# Minibinder variants against the NLP3 PB1 domain

The target is the PB1 domain of protein NLP3 from Arabidopsis thaliana.

Target sequence: GMKVKAMFGDSMLRMSLLPHSRLTDLRREIAKRFGMDDVLRSNFSLKYLDDDQEWVLLTCDADLEECIQVYKSSSLKETIRILVHHP

Starting binder: MIEDLSFEERLRLFREAMERGDSEKAVAYIEQIEFSASPEEQRAAQEALEAYSRFIREKRARRLAERQ

Folding the sequences together gives this model.
């Protein structure tokens, strides 16, 4: 799968993203890996770093598809960078 | 502060940011809209999120076309 680096505060983890993952799948895995409680699981945002070095909010499956297209269009196939944020 | 604004004011400012192409402000407002929408506001919040998704894709498409 595609390599993901997720950052949450001072914490960081690496995981794989399957090609047909839905946003709910990604959110569930991130919540699990960071050990989020029930309140936090429903109250965090995800952003990815795009090919213009701007953070883009992941709001739906179409946004995740765009994130994957950004990754696929990179000649280096670098890790997808995701920022996890609790507002 | 964004946290001090009403939902309706956040929505207005979000739409204005998109209209002028201010993606940094648009991101800040839409994140707060998603996080803070009450049950009564959920339909409007969803419509805003869909508009944000279109705005981001259109912005990237324009940027790529200009590089040709």
């Amino acid at each position: 799968g595609m390599k993901v680096k997720a950052m949450f505060g001072d914490s960081m983890l690496r995981m794989s993203l399957l090609p047909h993952s839905r946003l709910t799948d990604l959110r569930r895995e991130i919540a699990k890996r960071f050990g989020m409680d029930d309140v936090l699981r429903s109250n965090f945002s995800l952003k990815y770093l795009d090919d213009d070095q701007e953070w883009v909010l992941l709001t739906c499956d179409a946004d995740l598809e765009e994130c994957i297209q950004v990754y696929k269009s990179s000649s280096l196939k670098e890790t997808i960078r995701i920022l996890v944020h609790h507002p | 502060m964004i946290e001090d604004l009403s939902f309706e004011e956040r929505l207005r400012l979000f739409r204005e940011a998109m209209e002028r192409g201010d993606s940094e402000k648009a991101v800040a407002y839409i994140e707060q809209i998603e996080f803070s929408a009450s049950p009564e506001e959920q339909r409007a919040a969803q419509e805003a999120l869909e508009a944000y998704s279109r705005f981001i894709r259109e912005k990237r498409a324009r940027r790529l076309a200009e590089r040709q």

All structures and binding effects described here are computed, not measured.

## Ser23→His + Leu49→Tyr + Arg60→Asn

If these substitutions are made, the parent (the best design so far) is predicted to remain by far the better binder. In the parent, Ser23 hydrogen-bonds to target Glu54 and Leu49 rests on target Thr59. Binder Arg60 forms salt bridges with target Asp51 and Glu66, lies against Val70 and hydrogen-bonds to Ser73. The variant cannot be placed reliably on the target. Short, neutral asparagine probably cannot replace arginine in this acidic patch, though any of the substitutions could contribute.

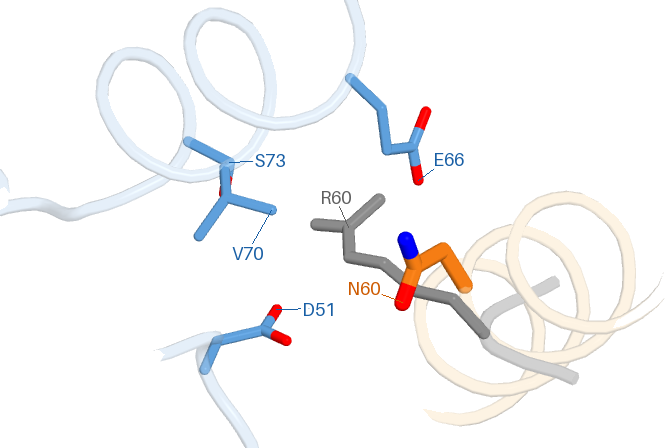
Arg60→Asn overlaid on the parent's pose near target Asp51, Glu66, Val70 and Ser73, with the old side chain gray, the new one orange and target residues blue. Each close-up shows one of several predicted models, with close polar atoms joined by dashes; the text goes by what most predictions agree on, which may be fewer bonds.

## Arg10→Leu

For Arg10→Leu, the predicted direction of binding is upward. Position 10 lies in the binder's first helix, and neither side chain makes lasting contact with the target, so contacts do not explain the gain. Leucine may help stabilize the binder's own fold. Leu10 is carried forward.

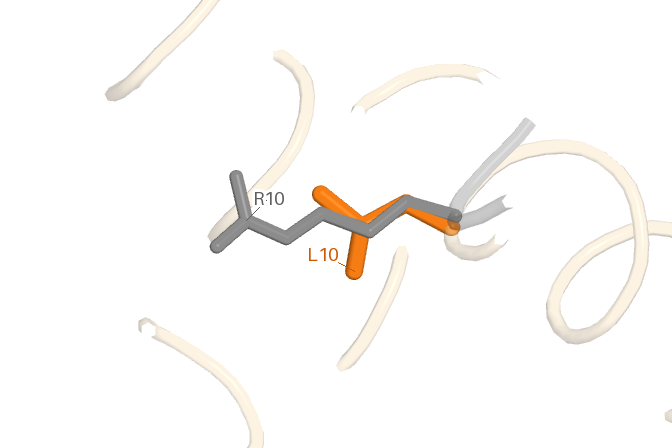
Arg10→Leu, with no target residue near enough to draw.

## Ser23→Ile + Tyr52→Ile

This variant is expected to show much weaker binding than the parent. Binder Ser23 only grazes target Glu54 in this parent, whereas Tyr52, in the binder's third helix, covers target strand residues Val56 and Leu57 and hydrogen-bonds to the Leu57 backbone. No dependable bound structure emerges for the variant. Isoleucine has neither tyrosine's broad ring nor its hydroxyl, a plausible cost that cannot be separated from the change at position 23.

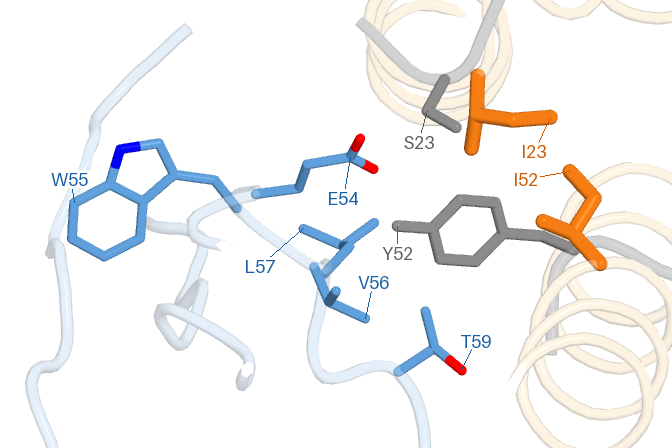
Tyr52→Ile and Ser23→Ile overlaid on the parent's pose, with target Glu54, Val56 and Leu57.

## Glu34→Ile + Phe35→Met + Lys59→Phe

These substitutions are predicted to leave the binder far less able to bind. In the parent's second helix, Glu34 brushes target Leu57 and Thr59, and Phe35 sits against target Asn43 and Pro87. Binder Lys59 pairs with target Glu54. The variant's placement is uncertain. Phenylalanine cannot keep the lysine's salt bridge, which may account for part of the loss.

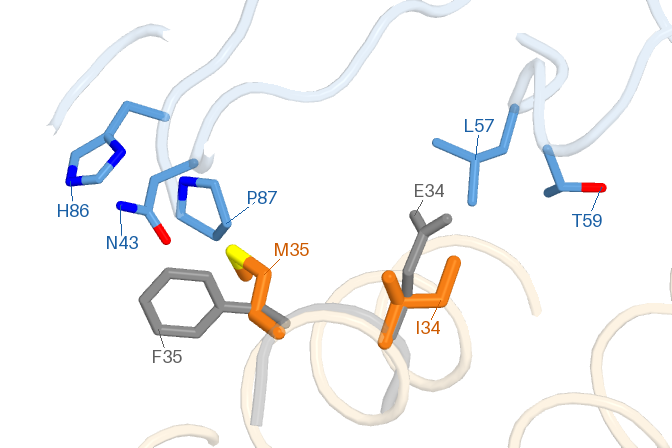
Phe35→Met and Glu34→Ile overlaid on the parent's pose, with target Asn43, Leu57, Thr59 and Pro87.

## Val27→Leu + Arg57→Ala

Following these substitutions, the binder is expected to bind much less tightly. Parent Val27 fits against target Lys47 and Leu57, while parent Arg57 forms a salt bridge with target Asp63 and leans on Glu66. The variant has no well-defined binding mode. A larger leucine could crowd the target's strand surface, and alanine removes a charge facing its acidic helix; either might matter.

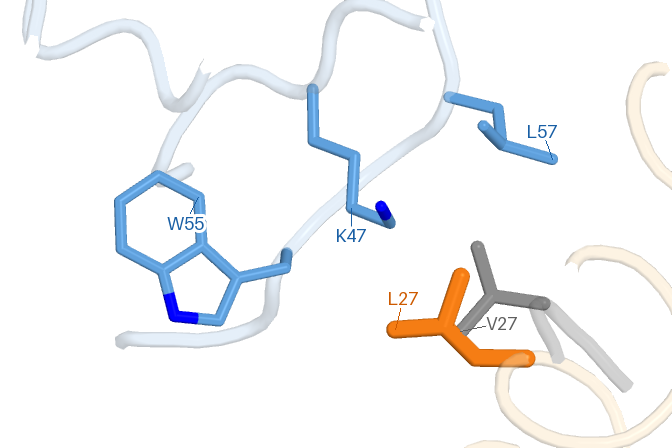
Val27→Leu beside target Lys47, Trp55 and Leu57.

## Leu64→Tyr

If Leu64 becomes tyrosine, the parent is predicted to be much the better binder. Leu64, late in the binder's third helix, makes only glancing contact with target Asp51, yet the variant cannot be positioned with confidence. So slight a contact does not explain the loss. The larger, rigid ring may be hard to accommodate here.

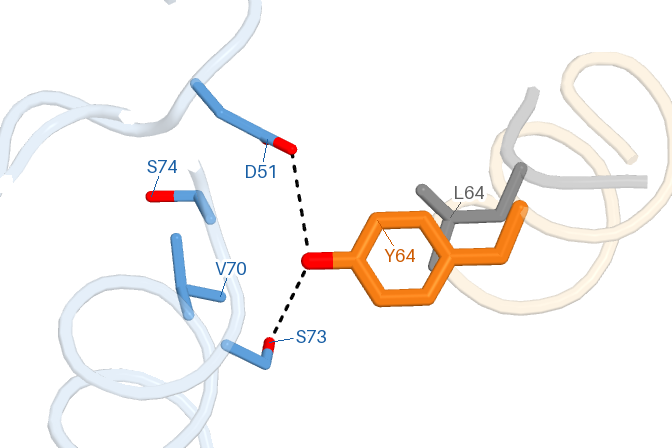
Leu64→Tyr near target Asp51, Val70, Ser73 and Ser74.

## Glu34→Ala + Arg57→His + Lys59→Arg

With this combination, predicted binding moves upward. Binder Ala34 gives up the glutamate's faint contact with target Leu57 and Thr59. Binder His57 hydrogen-bonds to target Glu66 but lacks the salt bridge to Asp63. Binder Arg59 pairs with target Asp50 as well as Glu54, plausibly because its broad guanidinium group can span neighboring carboxylates.

Elsewhere, binder Tyr52, Arg60 and Arg63 gain contacts with target Thr59, Glu66 and Glu54, respectively, while binder Val27, Tyr52 and Arg60 lose those with target Leu57, Val56 and Ser73. No single substitution can be credited, and all three are carried forward.

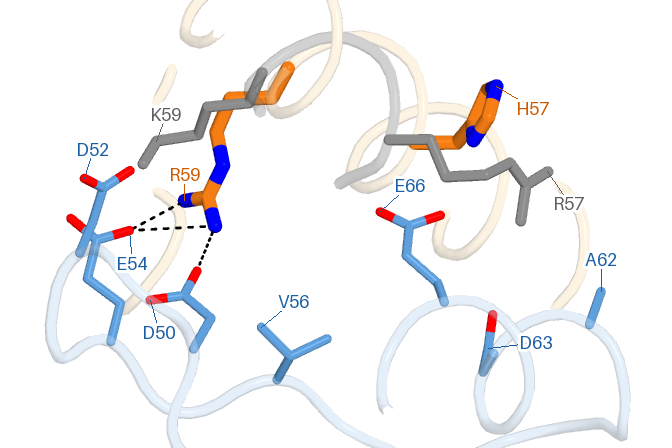
Lys59→Arg and Arg57→His with target Asp50, Glu54, Asp63 and Glu66.

## Ser23→Ala + Phe35→Trp + His57→Arg

This variant is expected to show far weaker binding than the parent. Binder Ala23 loses the hydrogen bond to target Glu54. Binder Trp35 keeps contact with target His86 and Pro87 but exchanges Asn43 for Ser45, and binder Arg57 lies against target Glu66 without the histidine's hydrogen bond. Binder Arg59 also loses its salt bridge to target Asp50, and nearby arginine contacts shift. The missing polar contacts or the bulkier ring could be responsible.

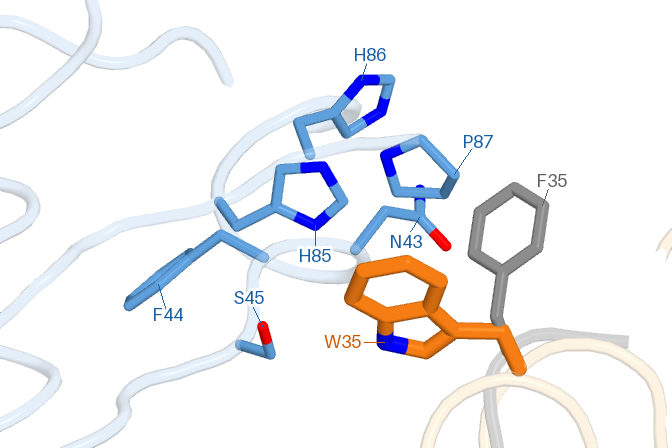
Phe35→Trp among target Asn43, Ser45, His86 and Pro87.

## Glu31→Gln + Leu49→Tyr

This pair is predicted to leave the binder much less able to bind. Parent Glu31, in the second helix, forms a salt bridge with target Lys47, hydrogen-bonds to Ser45 and His85, and touches Pro87. Parent Leu49 rests on target Thr59. Modelling gives no reliable complex for the variant. Glutamine preserves the size but removes the charge that complements the lysine, while tyrosine may be too large for position 49.

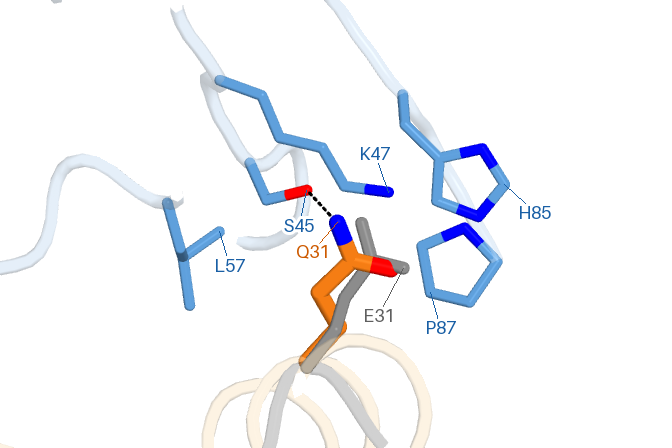
Glu31→Gln with target Ser45, Lys47, His85 and Pro87.

## Phe35→Ile

Following Phe35→Ile, the binder is predicted to bind less tightly. The parent's ring reaches target Asn43, His86 and Pro87, whereas isoleucine reaches only Pro87. Reduced packing, with no compensating contact elsewhere, is a likely cause.

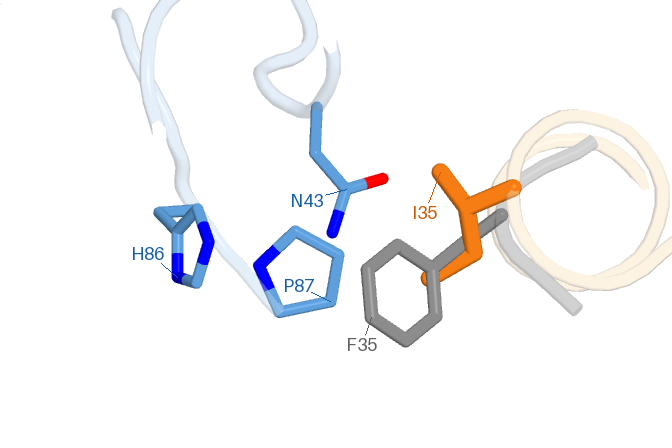
Phe35→Ile beside target Asn43, His86 and Pro87.

## Glu31→Thr + Arg59→Tyr

If both substitutions go ahead, the parent is expected to remain far the stronger binder. Binder Glu31 pairs with target Lys47, and binder Arg59 with target Asp50 and Glu54. Both replacements are neutral, and threonine is probably too short to keep the hydrogen bonds to target Ser45 and His85. The variant's placement is unresolved, and lost charge pairing at either site could be the reason.

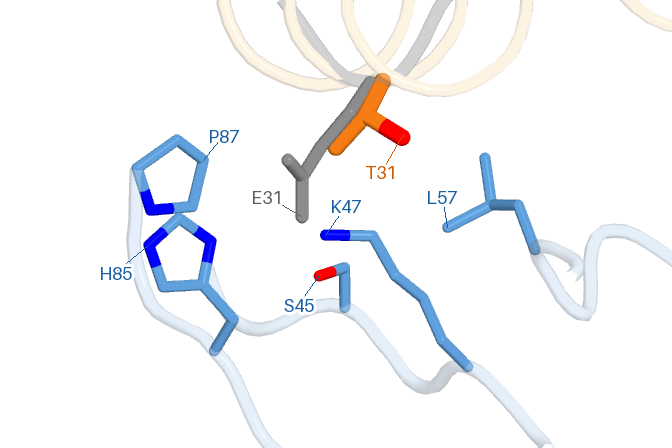
Glu31→Thr overlaid on the parent's pose, with target Ser45, Lys47 and His85.

## Arg59→Ala

For Arg59→Ala, predicted binding goes sharply downward. Alanine cannot form the parent's salt bridges to target Asp50 and Glu54, and no trustworthy bound arrangement remains. This variant isolates position 59 and suggests that it needs a long, positively charged side chain.

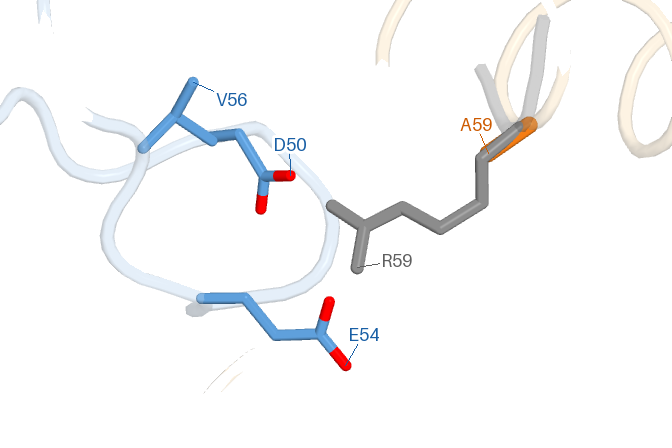
Arg59→Ala overlaid on the parent's pose, with target Asp50, Glu54 and Val56.

## Phe35→Pro + Arg67→Ala

This variant is expected to show binding about on par with the parent. Binder Pro35 retains only the contact with target Asn43, and binder Ala67 gives up salt bridges to target Asp51 and Asp52. Binder Glu31 loses target His85 and Pro87 but packs against Lys47, which binder Val27 leaves. Binder Glu24 meets the like-charged target Glu54.

These contacts do not explain the even result, although they suggest that a rearranged interface can manage without the ring at position 35. The parent is retained.

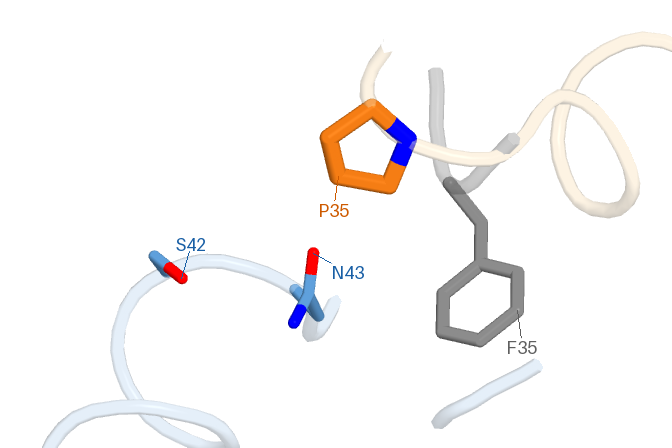
Phe35→Pro near target Ser42 and Asn43, with the parent overlaid on the variant's pose.

## Gly21→Asn + His57→Arg

These substitutions are predicted to leave the binder better able to bind. Position 21 lies in a binder loop and has no persistent target contact before or after. Binder Arg57 only skims target Glu66, to which histidine hydrogen-bonds, so the substituted residues' own contacts do not explain the gain.

The effect may be indirect: binder Phe35 adds packing against target Phe44 and Ser45, and binder Arg63 gains a salt bridge to target Asp50, although binder Glu31 leaves target Pro87. Both substitutions are carried forward.

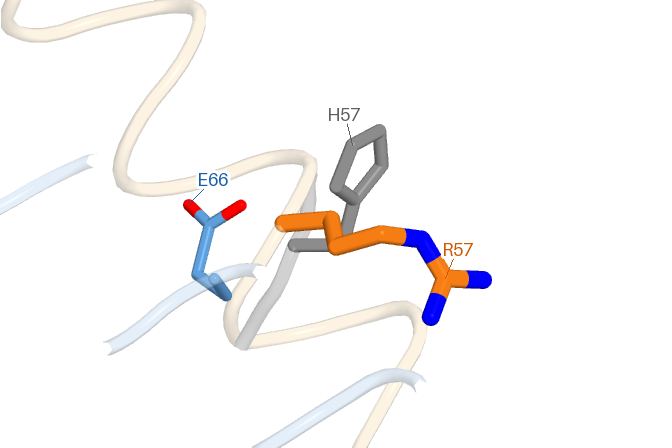
His57→Arg next to target Glu66.

## Arg59→Ile + Arg67→Lys

Following these substitutions, the binder is expected to bind far less tightly. Parent Arg59 pairs with target Glu54, and parent Arg67 with target Asp52. The variant cannot be placed reliably. Lysine preserves the charge at position 67, so the uncharged Ile59 is the likelier cause, in keeping with Arg59→Ala, though it is not tested alone.

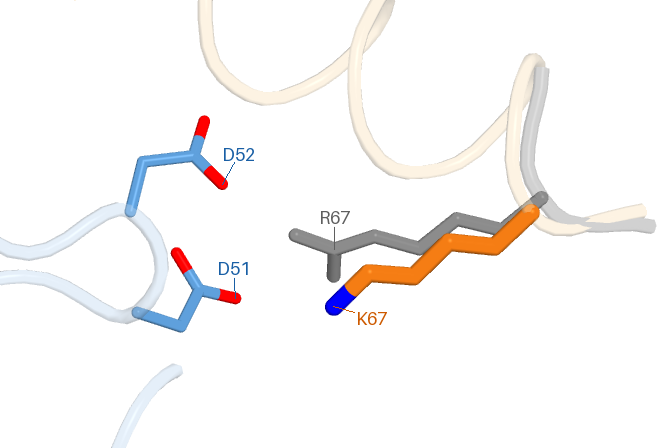
Arg67→Lys overlaid on the parent's pose, with target Asp51 and Asp52.

## Ser53→Arg + Arg59→Tyr

If this pair is introduced, the parent is predicted to bind much better than the variant. Binder Ser53 hydrogen-bonds to target Thr59 and Asp63, at a spot where arginine may not fit despite its suitable charge. Binder Tyr59 also cannot keep the salt bridge to target Glu54. The variant has no clear bound structure, and the two effects cannot be separated.

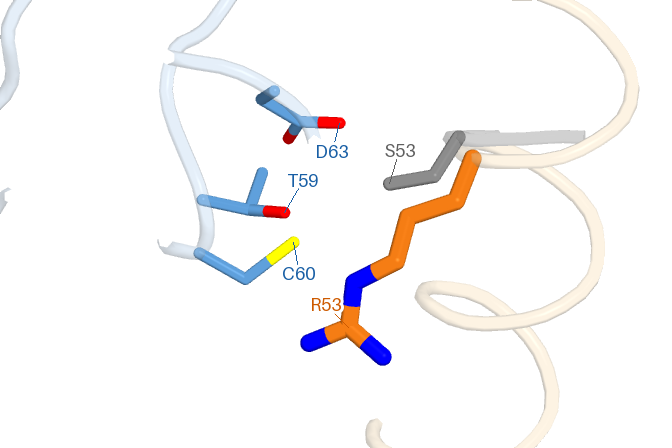
Ser53→Arg overlaid on the parent's pose, with target Thr59, Cys60 and Asp63.

## Phe35→Gln + Arg60→Val

With these substitutions, predicted binding heads steeply downward. Parent Phe35 lies across target Asn43, Phe44, Ser45 and Pro87, while parent Arg60 links target Asp51 and Glu66 and also contacts Val70 and Ser73. The variant's position on the target is uncertain. Glutamine offers less nonpolar surface, and valine lacks arginine's reach and charge, so both may contribute.

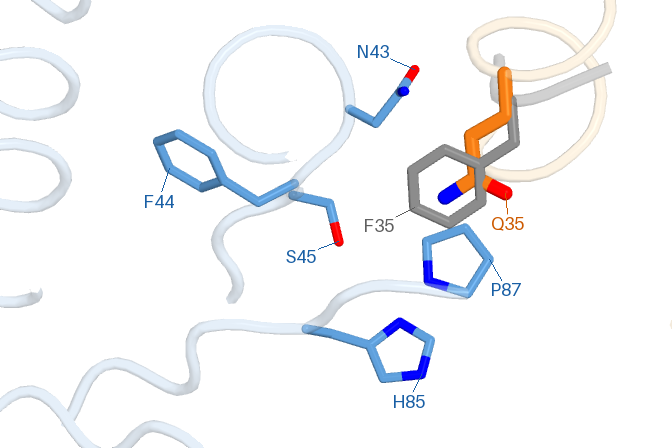
Phe35→Gln with target Asn43, Phe44, Ser45 and Pro87.

## Arg10→Leu + Gly21→Asn + Glu34→Ala + Lys59→Arg

The best design overall carries these four substitutions, with position 57 back at its original arginine. It is predicted to bind far better than the starting binder, with a confidently modelled interface.

Final binder: MIEDLSFEELLRLFREAMERNDSEKAVAYIEQIAFSASPEEQRAAQEALEAYSRFIRERRARRLAERQ

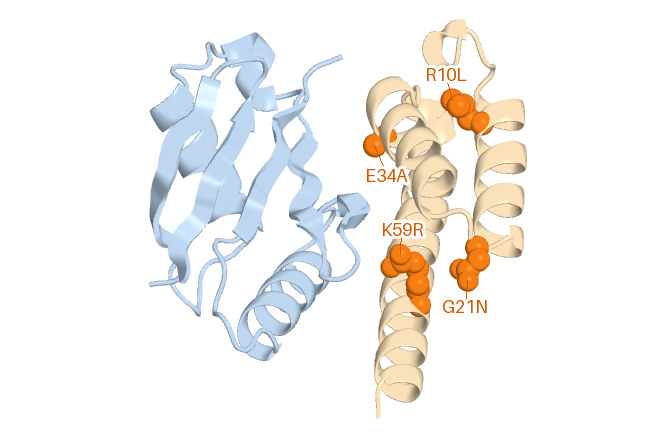
The final complex, with the target pale blue, the binder pale orange and side chains that differ from the start as orange spheres.

The predictions favor a positively charged third helix facing the target's acidic Asp50, Asp51, Asp52, Glu54 and Glu66. Binder Arg59, Arg60, Arg63 and Arg67 supply that charge, with the clearest evidence for position 59, while Arg67 appears more dispensable. Along the same helix, binder Leu49, Tyr52 and Ile56 provide packing against target Val56, Leu57 and Thr59, and the small hydroxyl side chain of binder Ser53 bonds to target Thr59 and Asp63.

On the binder's second helix, the predictions favor serine at 23 for target Glu54, a compact valine at 27, glutamate at 31 for target Lys47, and phenylalanine over isoleucine at 35. Most of these preferences rest on combined substitutions and are tentative. Away from the interface, binder Leu10 improves predicted binding by itself.

The predictions argue against an uncharged residue at binder position 59 and tyrosine at 64. Less certainly, they disfavor removing the charge at 31 or 60, losing the ring at 52, and adding bulk at 23, 27, 49 or 53.